Client: The target is a YdhG-like domain-containing protein: MPKTVQALLEDIRLLGEEQFQVVEAVRELVKKTIKPLSEEVKYGGILFSSGVAFGGVFAYKEHISVEFSHGAKIKDEAGFLEGTGKGRRHIKLRNLGELSAKKLAKYFPLALAAAKGGA

The starting minibinder is: DSEVEKLIKRMEAALKKVIEKTGDENAIDFLEMMIKALKNGIDPEEVAGLTLDEVIEKVEMIEKEVQ

Here is the predicted structure of the unmutated complex.
Amino acid sequence: MPKTVQALLEDIRLLGEEQFQVVEAVRELVKKTIKPLSEEVKYGGILFSSGVAFGGVFAYKEHISVEFSHGAKIKDEAGFLEGTGKGRRHIKLRNLGELSAKKLAKYFPLALAAAKGGA
Amino acid sequence: DSEVEKLIKRMEAALKKVIEKTGDENAIDFLEMMIKALKNGIDPEEVAGLTLDEVIEKVEMIEKEVQ
Repeated sequence: MPKTVQALLEDIRLLGEEQFQVVEAVRELVKKTIKPLSEEVKYGGILFSSGVAFGGVFAYKEHISVEFSHGAKIKDEAGFLEGTGKGRRHIKLRNLGELSAKKLAKYFPLALAAAKGGA
Repeated sequence: DSEVEKLIKRMEAALKKVIEKTGDENAIDFLEMMIKALKNGIDPEEVAGLTLDEVIEKVEMIEKEVQ
């Protein structure tokens, strides 16, 4: 059976309360930033789309990873994108404060625009 | 003949199944990136921010979804 977002969040809470709080904060931020937003549970994380898939959030033992499917196309003026893959980039979050410190809100619209680009 | 080589073969098998059954771009991108990194001796943490154990965990989740 496909796992619901709520069931996944309970699993993340068992992993750690801070991981849960950070994932919830990421979800709240992306919902506020991107409209319309679709969420799909896959591979132990949540994939985000708005007509096209543009990123996701995954909880790990020591951090939360926010992924951007087409992150290599993002003009990264703030410089917080990490990774060396062909298209995928990520931002690691270790606590709630890092959402603001790493300017996460700016990346979601850029990630969506990057995913829609390609013409 | 190492745990890394076993993981590479495991990921190659998972990649084949993902392509055949779902075509999920997220899983394909992750597996291709990680296979390339491990074959070239590149630290998973540098390419994806993941320890080897975390890579294994994600591979397991992908395998479960394409069974």

Consultant: All structures and binding effects here are predicted by computation, not measured experimentally.

Client: The first trial changes the binder's E to Q at position 45 and E to D at position 46, in helix 3. E45 forms a salt bridge with target K92, while E46 only grazes target G83 and T84.

Consultant: The pair is expected to hurt. The variant cannot be placed reliably, so its contacts are unknown. Removing the charge opposite K92 may matter, but neither substitution is isolated.

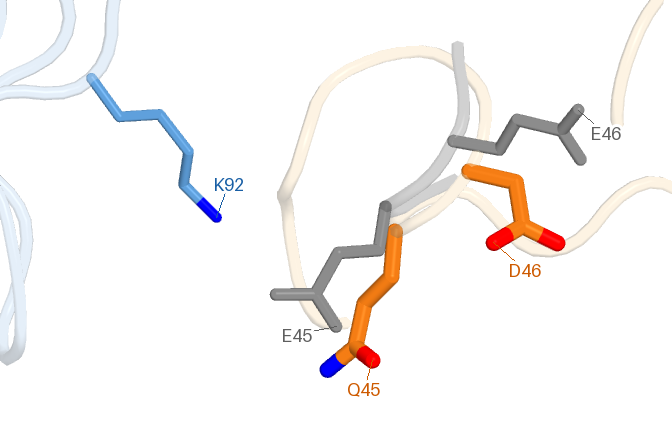
E to Q at position 45 and E to D at position 46, overlaid on the earlier pose near target K92, with old side chains gray, new ones orange and target residues blue. In every panel, a dashed line is a polar contact in that particular model; a bond that most other predictions lack is treated as absent in the text.

Client: What about just E to Q at position 46, beside target G83 and T84?

Consultant: That is a predicted loss, again without a dependable pose. The charge may matter, though E46's sparse contacts don't explain why.

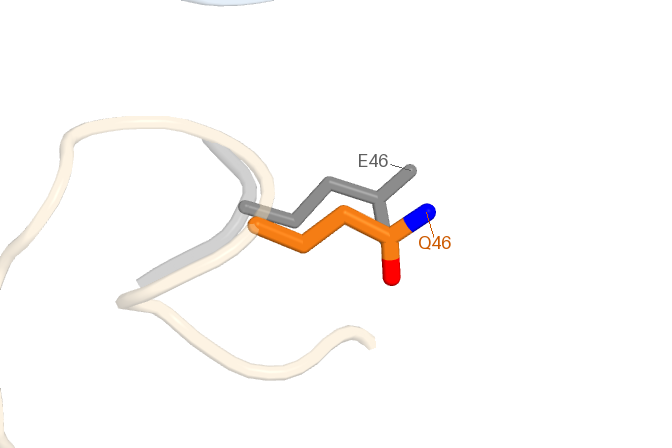
E to Q at position 46, overlaid on the earlier pose.

Client: In helix 2, take D to E at position 29 and F to W at position 30. D29 brushes target R88, and F30 has no consistent partner.

Consultant: Together they are expected to help, and both enter the incumbent, the best design so far. E29 forms a salt bridge with R88, both new side chains rest against it, and binder N26 gains a hydrogen bond to it. Longer reach and a broader ring plausibly suit arginine, though the credit cannot be divided.

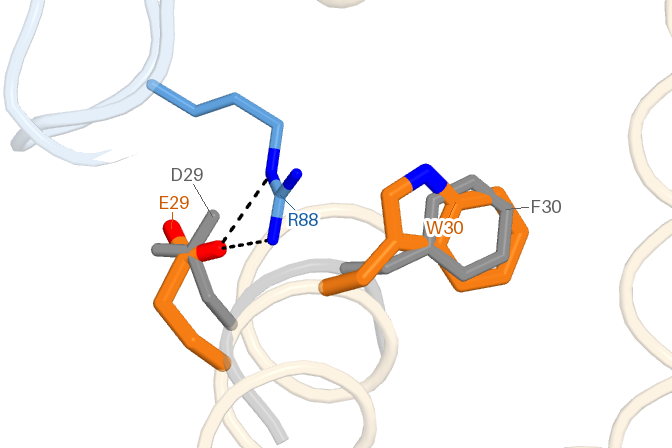
D to E at position 29 and F to W at position 30, with target R88.

Client: In helix 4, what of E to D at position 54 and M to Q at position 61? E54 lies against target Y60, and M61 against target Y43 and G44.

Consultant: The result is a predicted loss. Those contacts persist, but binder E65 loses a salt bridge with target K42. Polar glutamine may suit Y43's ring less well, or the shorter acid may be responsible.

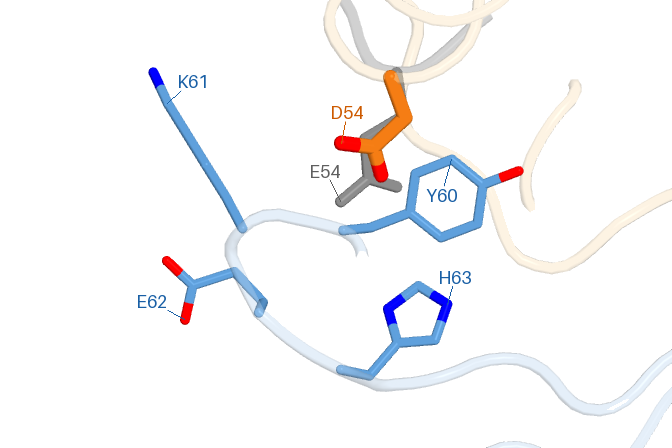
E to D at position 54, with target Y60, K61, E62 and H63.

Client: Next come E to I at position 54, beside target Y60, and E to K at position 65. E65 contacts target K42 and Y43, pairing with the lysine's charge and hydrogen bonding to the tyrosine's backbone.

Consultant: These are expected to hurt badly, and no reliable pose emerges. Lysine could repel K42, though the isoleucine may contribute too.

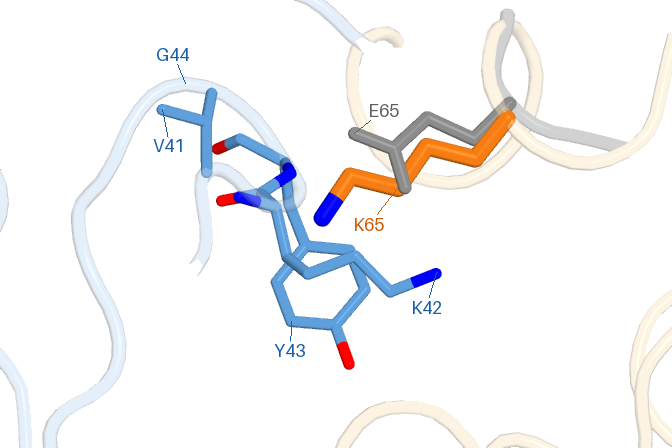
E to K at position 65, overlaid on the earlier pose near target K42, Y43 and G44.

Client: How about N to Y at position 26? This helix 2 asparagine hydrogen bonds to target R88 through both backbone and side chain.

Consultant: It brings a large predicted gain and joins the incumbent. Y26 nestles against target Y43, L47, F58 and E67, and hydrogen bonds to E67. Its ring probably covers a hydrophobic patch that asparagine cannot, while its hydroxyl finds a polar partner. The gain comes despite binder E65 losing its salt bridge with target K42.

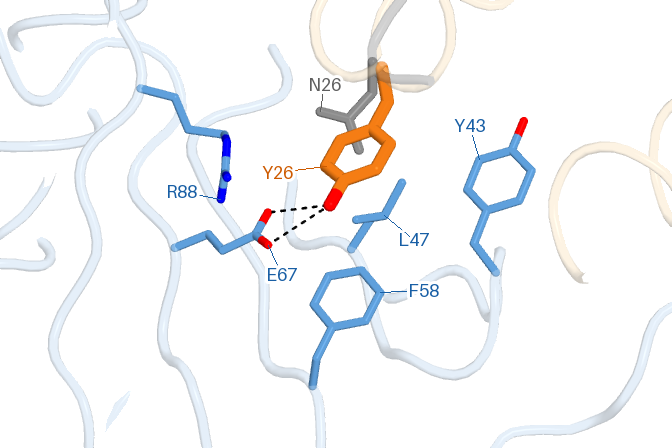
N to Y at position 26, with target Y43, L47, F58, E67 and R88.

Client: And A to D at position 48, in helix 3, where alanine just reaches target H90?

Consultant: Predicted binding is about unchanged, so the incumbent stays. D48 sits near the like charge of target E67, while binder V47 gains a backbone hydrogen bond with target T84. These effects may cancel.

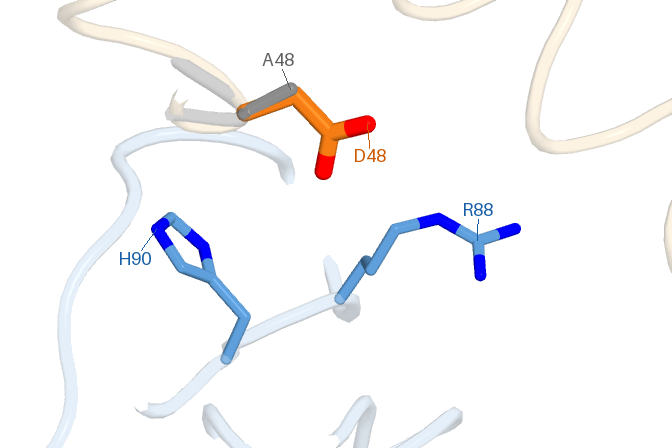
A to D at position 48, with target R88 and H90.

Client: Suppose A to D at position 48 comes with M to D at position 33, whose methionine leans on target R88 from helix 2.

Consultant: The prediction is neutral, and neither is kept. Both aspartates form salt bridges with R88, and D33 hydrogen bonds to target K86's backbone. However, D48 is close to target E67, and binder G49 and E65 lose hydrogen bonds to target K92 and Y43, respectively. The new bonds seem merely to replace old ones.

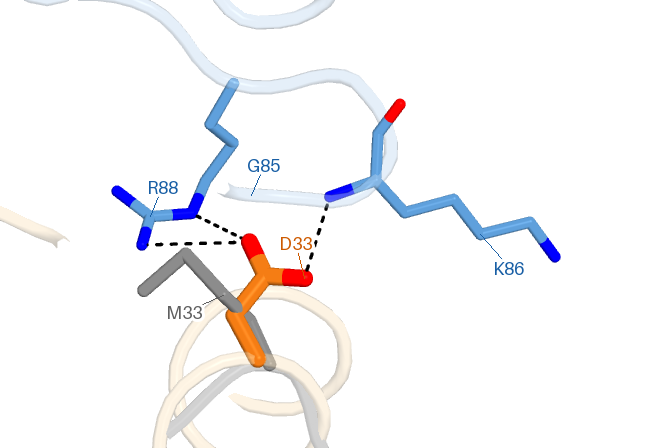
M to D at position 33, with target G85, K86 and R88.

Client: What does K to R at position 58 do? This helix 4 lysine touches target F58 and forms a salt bridge with target E67.

Consultant: No real change is expected, and the incumbent stands. Arginine keeps both contacts and hydrogen bonds to target Y60, while binder Y26 loses its packing against E67, perhaps an even trade.

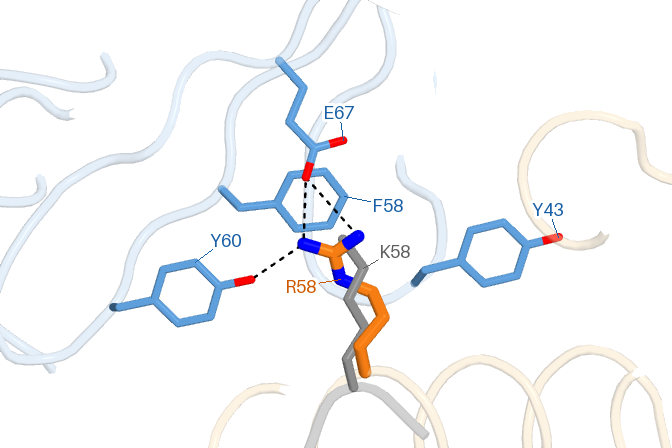
K to R at position 58, with target Y43, F58, Y60 and E67.

Client: And E to N at position 54, where glutamate rests on target Y60?

Consultant: Predicted binding stays level, so E54 remains. Asparagine still meets Y60 and hydrogen bonds to target E62, and binder G49 and K58 gain hydrogen bonds too. A negative charge here appears dispensable.

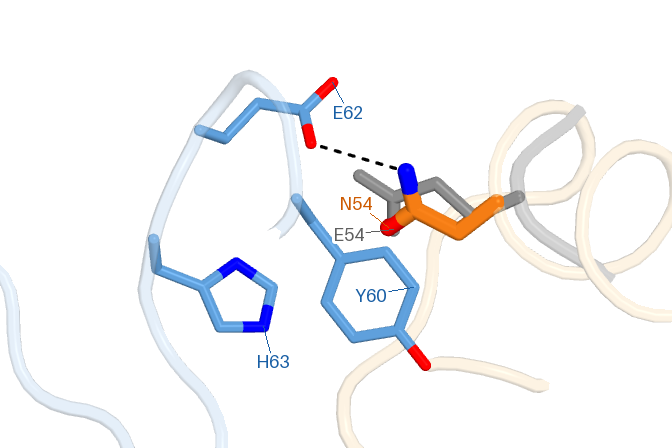
E to N at position 54, with target Y60, E62 and H63.

Client: Now combine K to R at position 58, beside target F58 and E67, with E to D at position 65. E65 currently touches target K42 and Y43 and bonds to Y43's backbone.

Consultant: This is expected to help, and both pass into the incumbent. R58 adds its hydrogen bond to target Y60, though it approaches the positive target R88. D65 retains only packing against Y43. Binder Y26 stops packing against E67 but gains contact with target G55 and hydrogen bonds to R88. Since arginine alone is neutral, the shorter acid or the combination may let Y26 settle better.

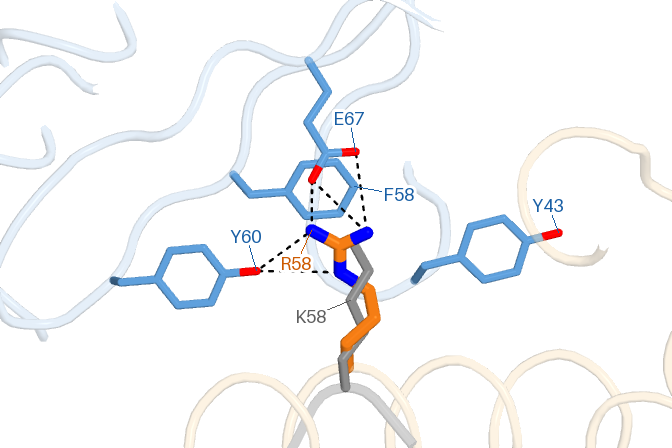
K to R at position 58, with target Y43, F58, Y60 and E67.

Client: Consider Y to F at position 26 with A to D at position 48. Y26 sits among target Y43, L47, G55, F58 and R88, hydrogen bonding to target E67 and R88; A48 skims target H90.

Consultant: A large predicted loss follows. F26 keeps much of the packing but none of those hydrogen bonds. D48 bonds with R88 and H90, yet lies near E67's like charge. Because that aspartate is neutral in an earlier design, the missing hydroxyl is the likelier cause, though it is not isolated.

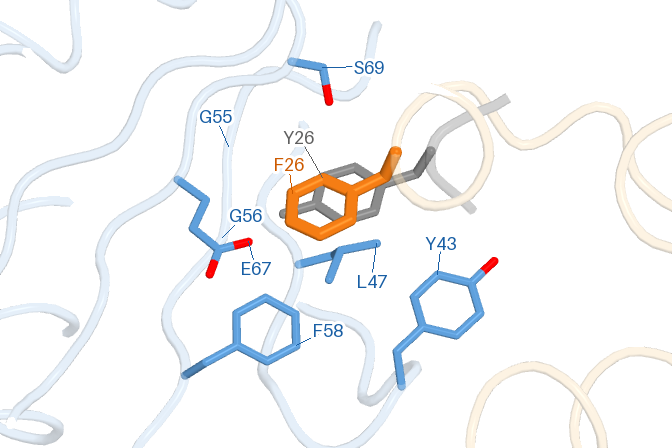
Y to F at position 26, with target Y43, L47, G55, F58 and E67.

Client: What about E to N at position 46, at the edge of target G83 and T84, with M to L at position 61, against target Y43 and G44?

Consultant: They are expected to hurt. N46 remains peripheral, L61 loses G44, and binder Y26 loses target G55 and a hydrogen bond to target R88. Branched leucine may fit less well, but removing E46's charge is already a predicted loss in another trial, so either could be responsible.

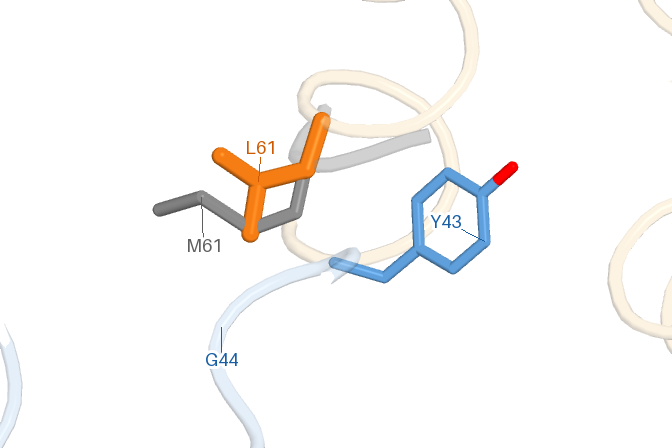
M to L at position 61, with target Y43 and G44.

Client: Then W to F at position 30 and R to K at position 58? W30 lies against target R88, and R58 engages target F58, Y60 and E67.

Consultant: Restoring these starting residues gives a predicted loss. K58 keeps those partners, but F30 hardly reaches R88, and binder Y26 loses target G55 and a hydrogen bond to R88. Less support around that arginine is a plausible cause, with either substitution contributing.

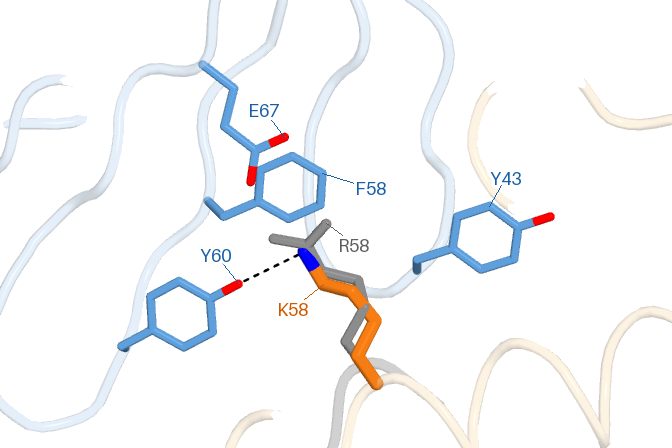
R to K at position 58, with target Y43, F58, Y60 and E67.

Client: How do E to D at position 54 and M to F at position 61 fare? E54 meets target Y60, and M61 target Y43 and G44.

Consultant: The predicted loss is large. Both keep their partners, and binder Y26 merely loses target G55, so the contacts don't explain its size. The rigid ring may fit poorly, but D54 also appears in an earlier losing pair.

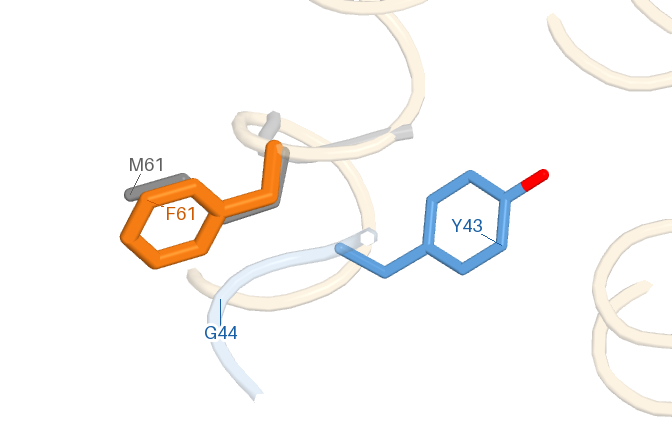
M to F at position 61, with target Y43 and G44.

Client: Take M to Y at position 33 and V to S at position 47. M33 rests on target G85 and R88; V47, in helix 3, lightly touches target G83, T84, G85 and H90.

Consultant: That combination is expected to hurt. Y33 keeps R88 and hydrogen bonds to T84's backbone, while S47 stays marginal. Binder Y26 loses target G55 and F58 and its backbone bond to R88, suggesting that changes beside this target loop disturb the central packing.

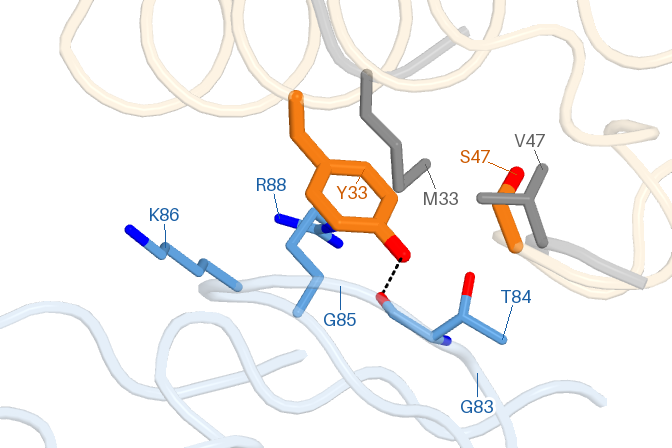
M to Y at position 33 and V to S at position 47, with target G83, T84, G85, K86 and R88.

Client: And M to N at position 33 alone, replacing that same neighbor of target G85 and R88?

Consultant: It comes out as a predicted loss. N33 loses R88 and only grazes target T84, G85 and K86. It probably lacks both methionine's reach and the charge that lets aspartate pair with R88.

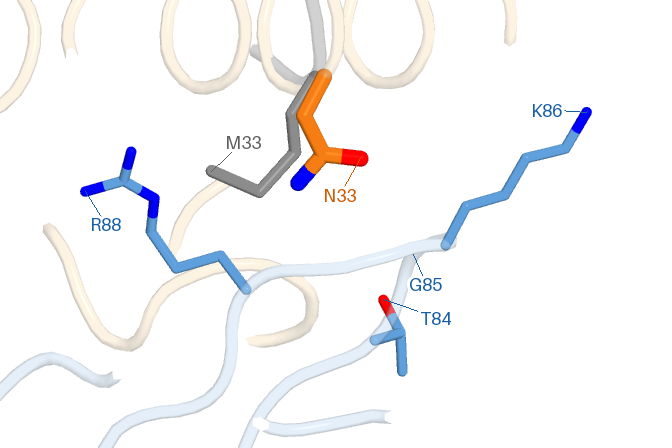
M to N at position 33, with target T84, G85, K86 and R88.

Client: What of D to F at position 24 with R to H at position 58? D24, in a binder loop, forms a salt bridge with target K42 and both touches and hydrogen bonds to target Y43. R58 meets target F58, Y60 and E67.

Consultant: They are expected to hurt greatly, leaving no trustworthy pose. Phenylalanine cannot form a salt bridge, and histidine is short and mostly uncharged, so both charge pairings are probably lost.

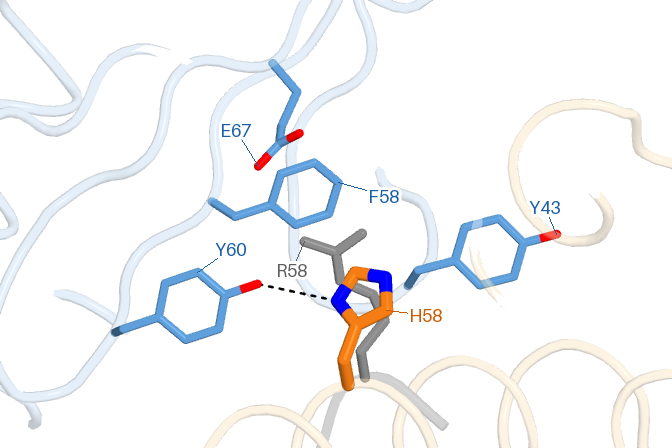
R to H at position 58, overlaid on the earlier pose near target Y43, F58, Y60 and E67.

Client: How about E to M at position 57 with R to I at position 58? E57 brushes target Y60 from helix 4, and R58 has the partners just described.

Consultant: A loss is predicted. M57 settles against Y60, but I58 scarcely reaches it and gives up target F58 and E67. Binder Y26 also loses contacts. The added hydrophobic contact apparently cannot replace arginine's reach and charge.

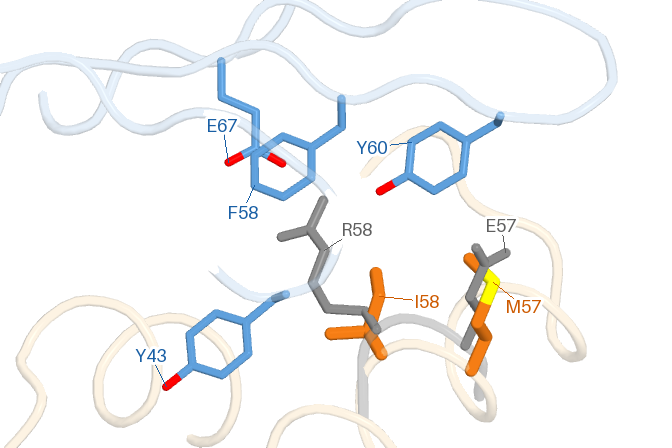
E to M at position 57 and R to I at position 58, with target Y43, F58, Y60 and E67.

Client: Which design comes out best overall?

Consultant: The incumbent, with a large predicted gain over the start and a confidently modelled interface: DSEVEKLIKRMEAALKKVIEKTGDEYAIEWLEMMIKALKNGIDPEEVAGLTLDEVIERVEMIEKDVQ

It carries N to Y at position 26, D to E at position 29, F to W at position 30, K to R at position 58 and E to D at position 65.

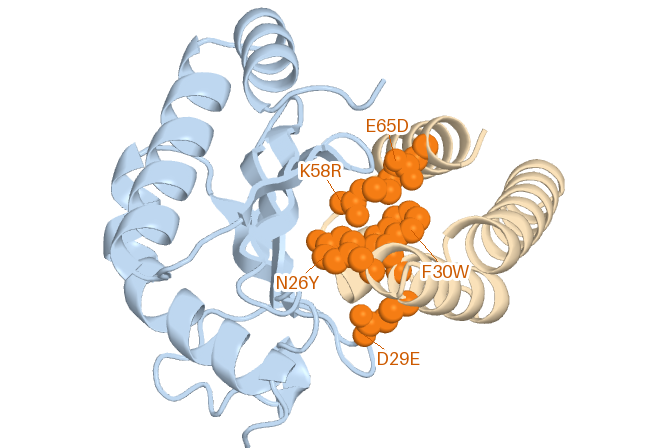
The final complex, with the target pale blue, the binder pale orange and side chains that differ from the start as orange spheres.

Client: What does this target want from a binder?

Consultant: The predictions favor tyrosine at binder position 26, with its ring against target Y43, L47 and F58 and its hydroxyl available for hydrogen bonding. Around target R88, they favor a long acid at binder position 29, a broad aromatic at 30 and methionine at 33. They also favor complementary charges, with binder D24, E45 and R58 facing target K42, K92 and E67, respectively. Beside target Y43, they favor flexible methionine at binder position 61 and, alongside R58, a short acid at 65.

They disfavor neutralizing binder E46 or placing asparagine at 33. Judging from paired substitutions, with less certainty, they also disfavor removing Y26's hydroxyl, breaking those charge pairs, replacing M61 or putting a positive charge at 65. Extra polar contacts from binder positions 48 and 54 bring no predicted gain.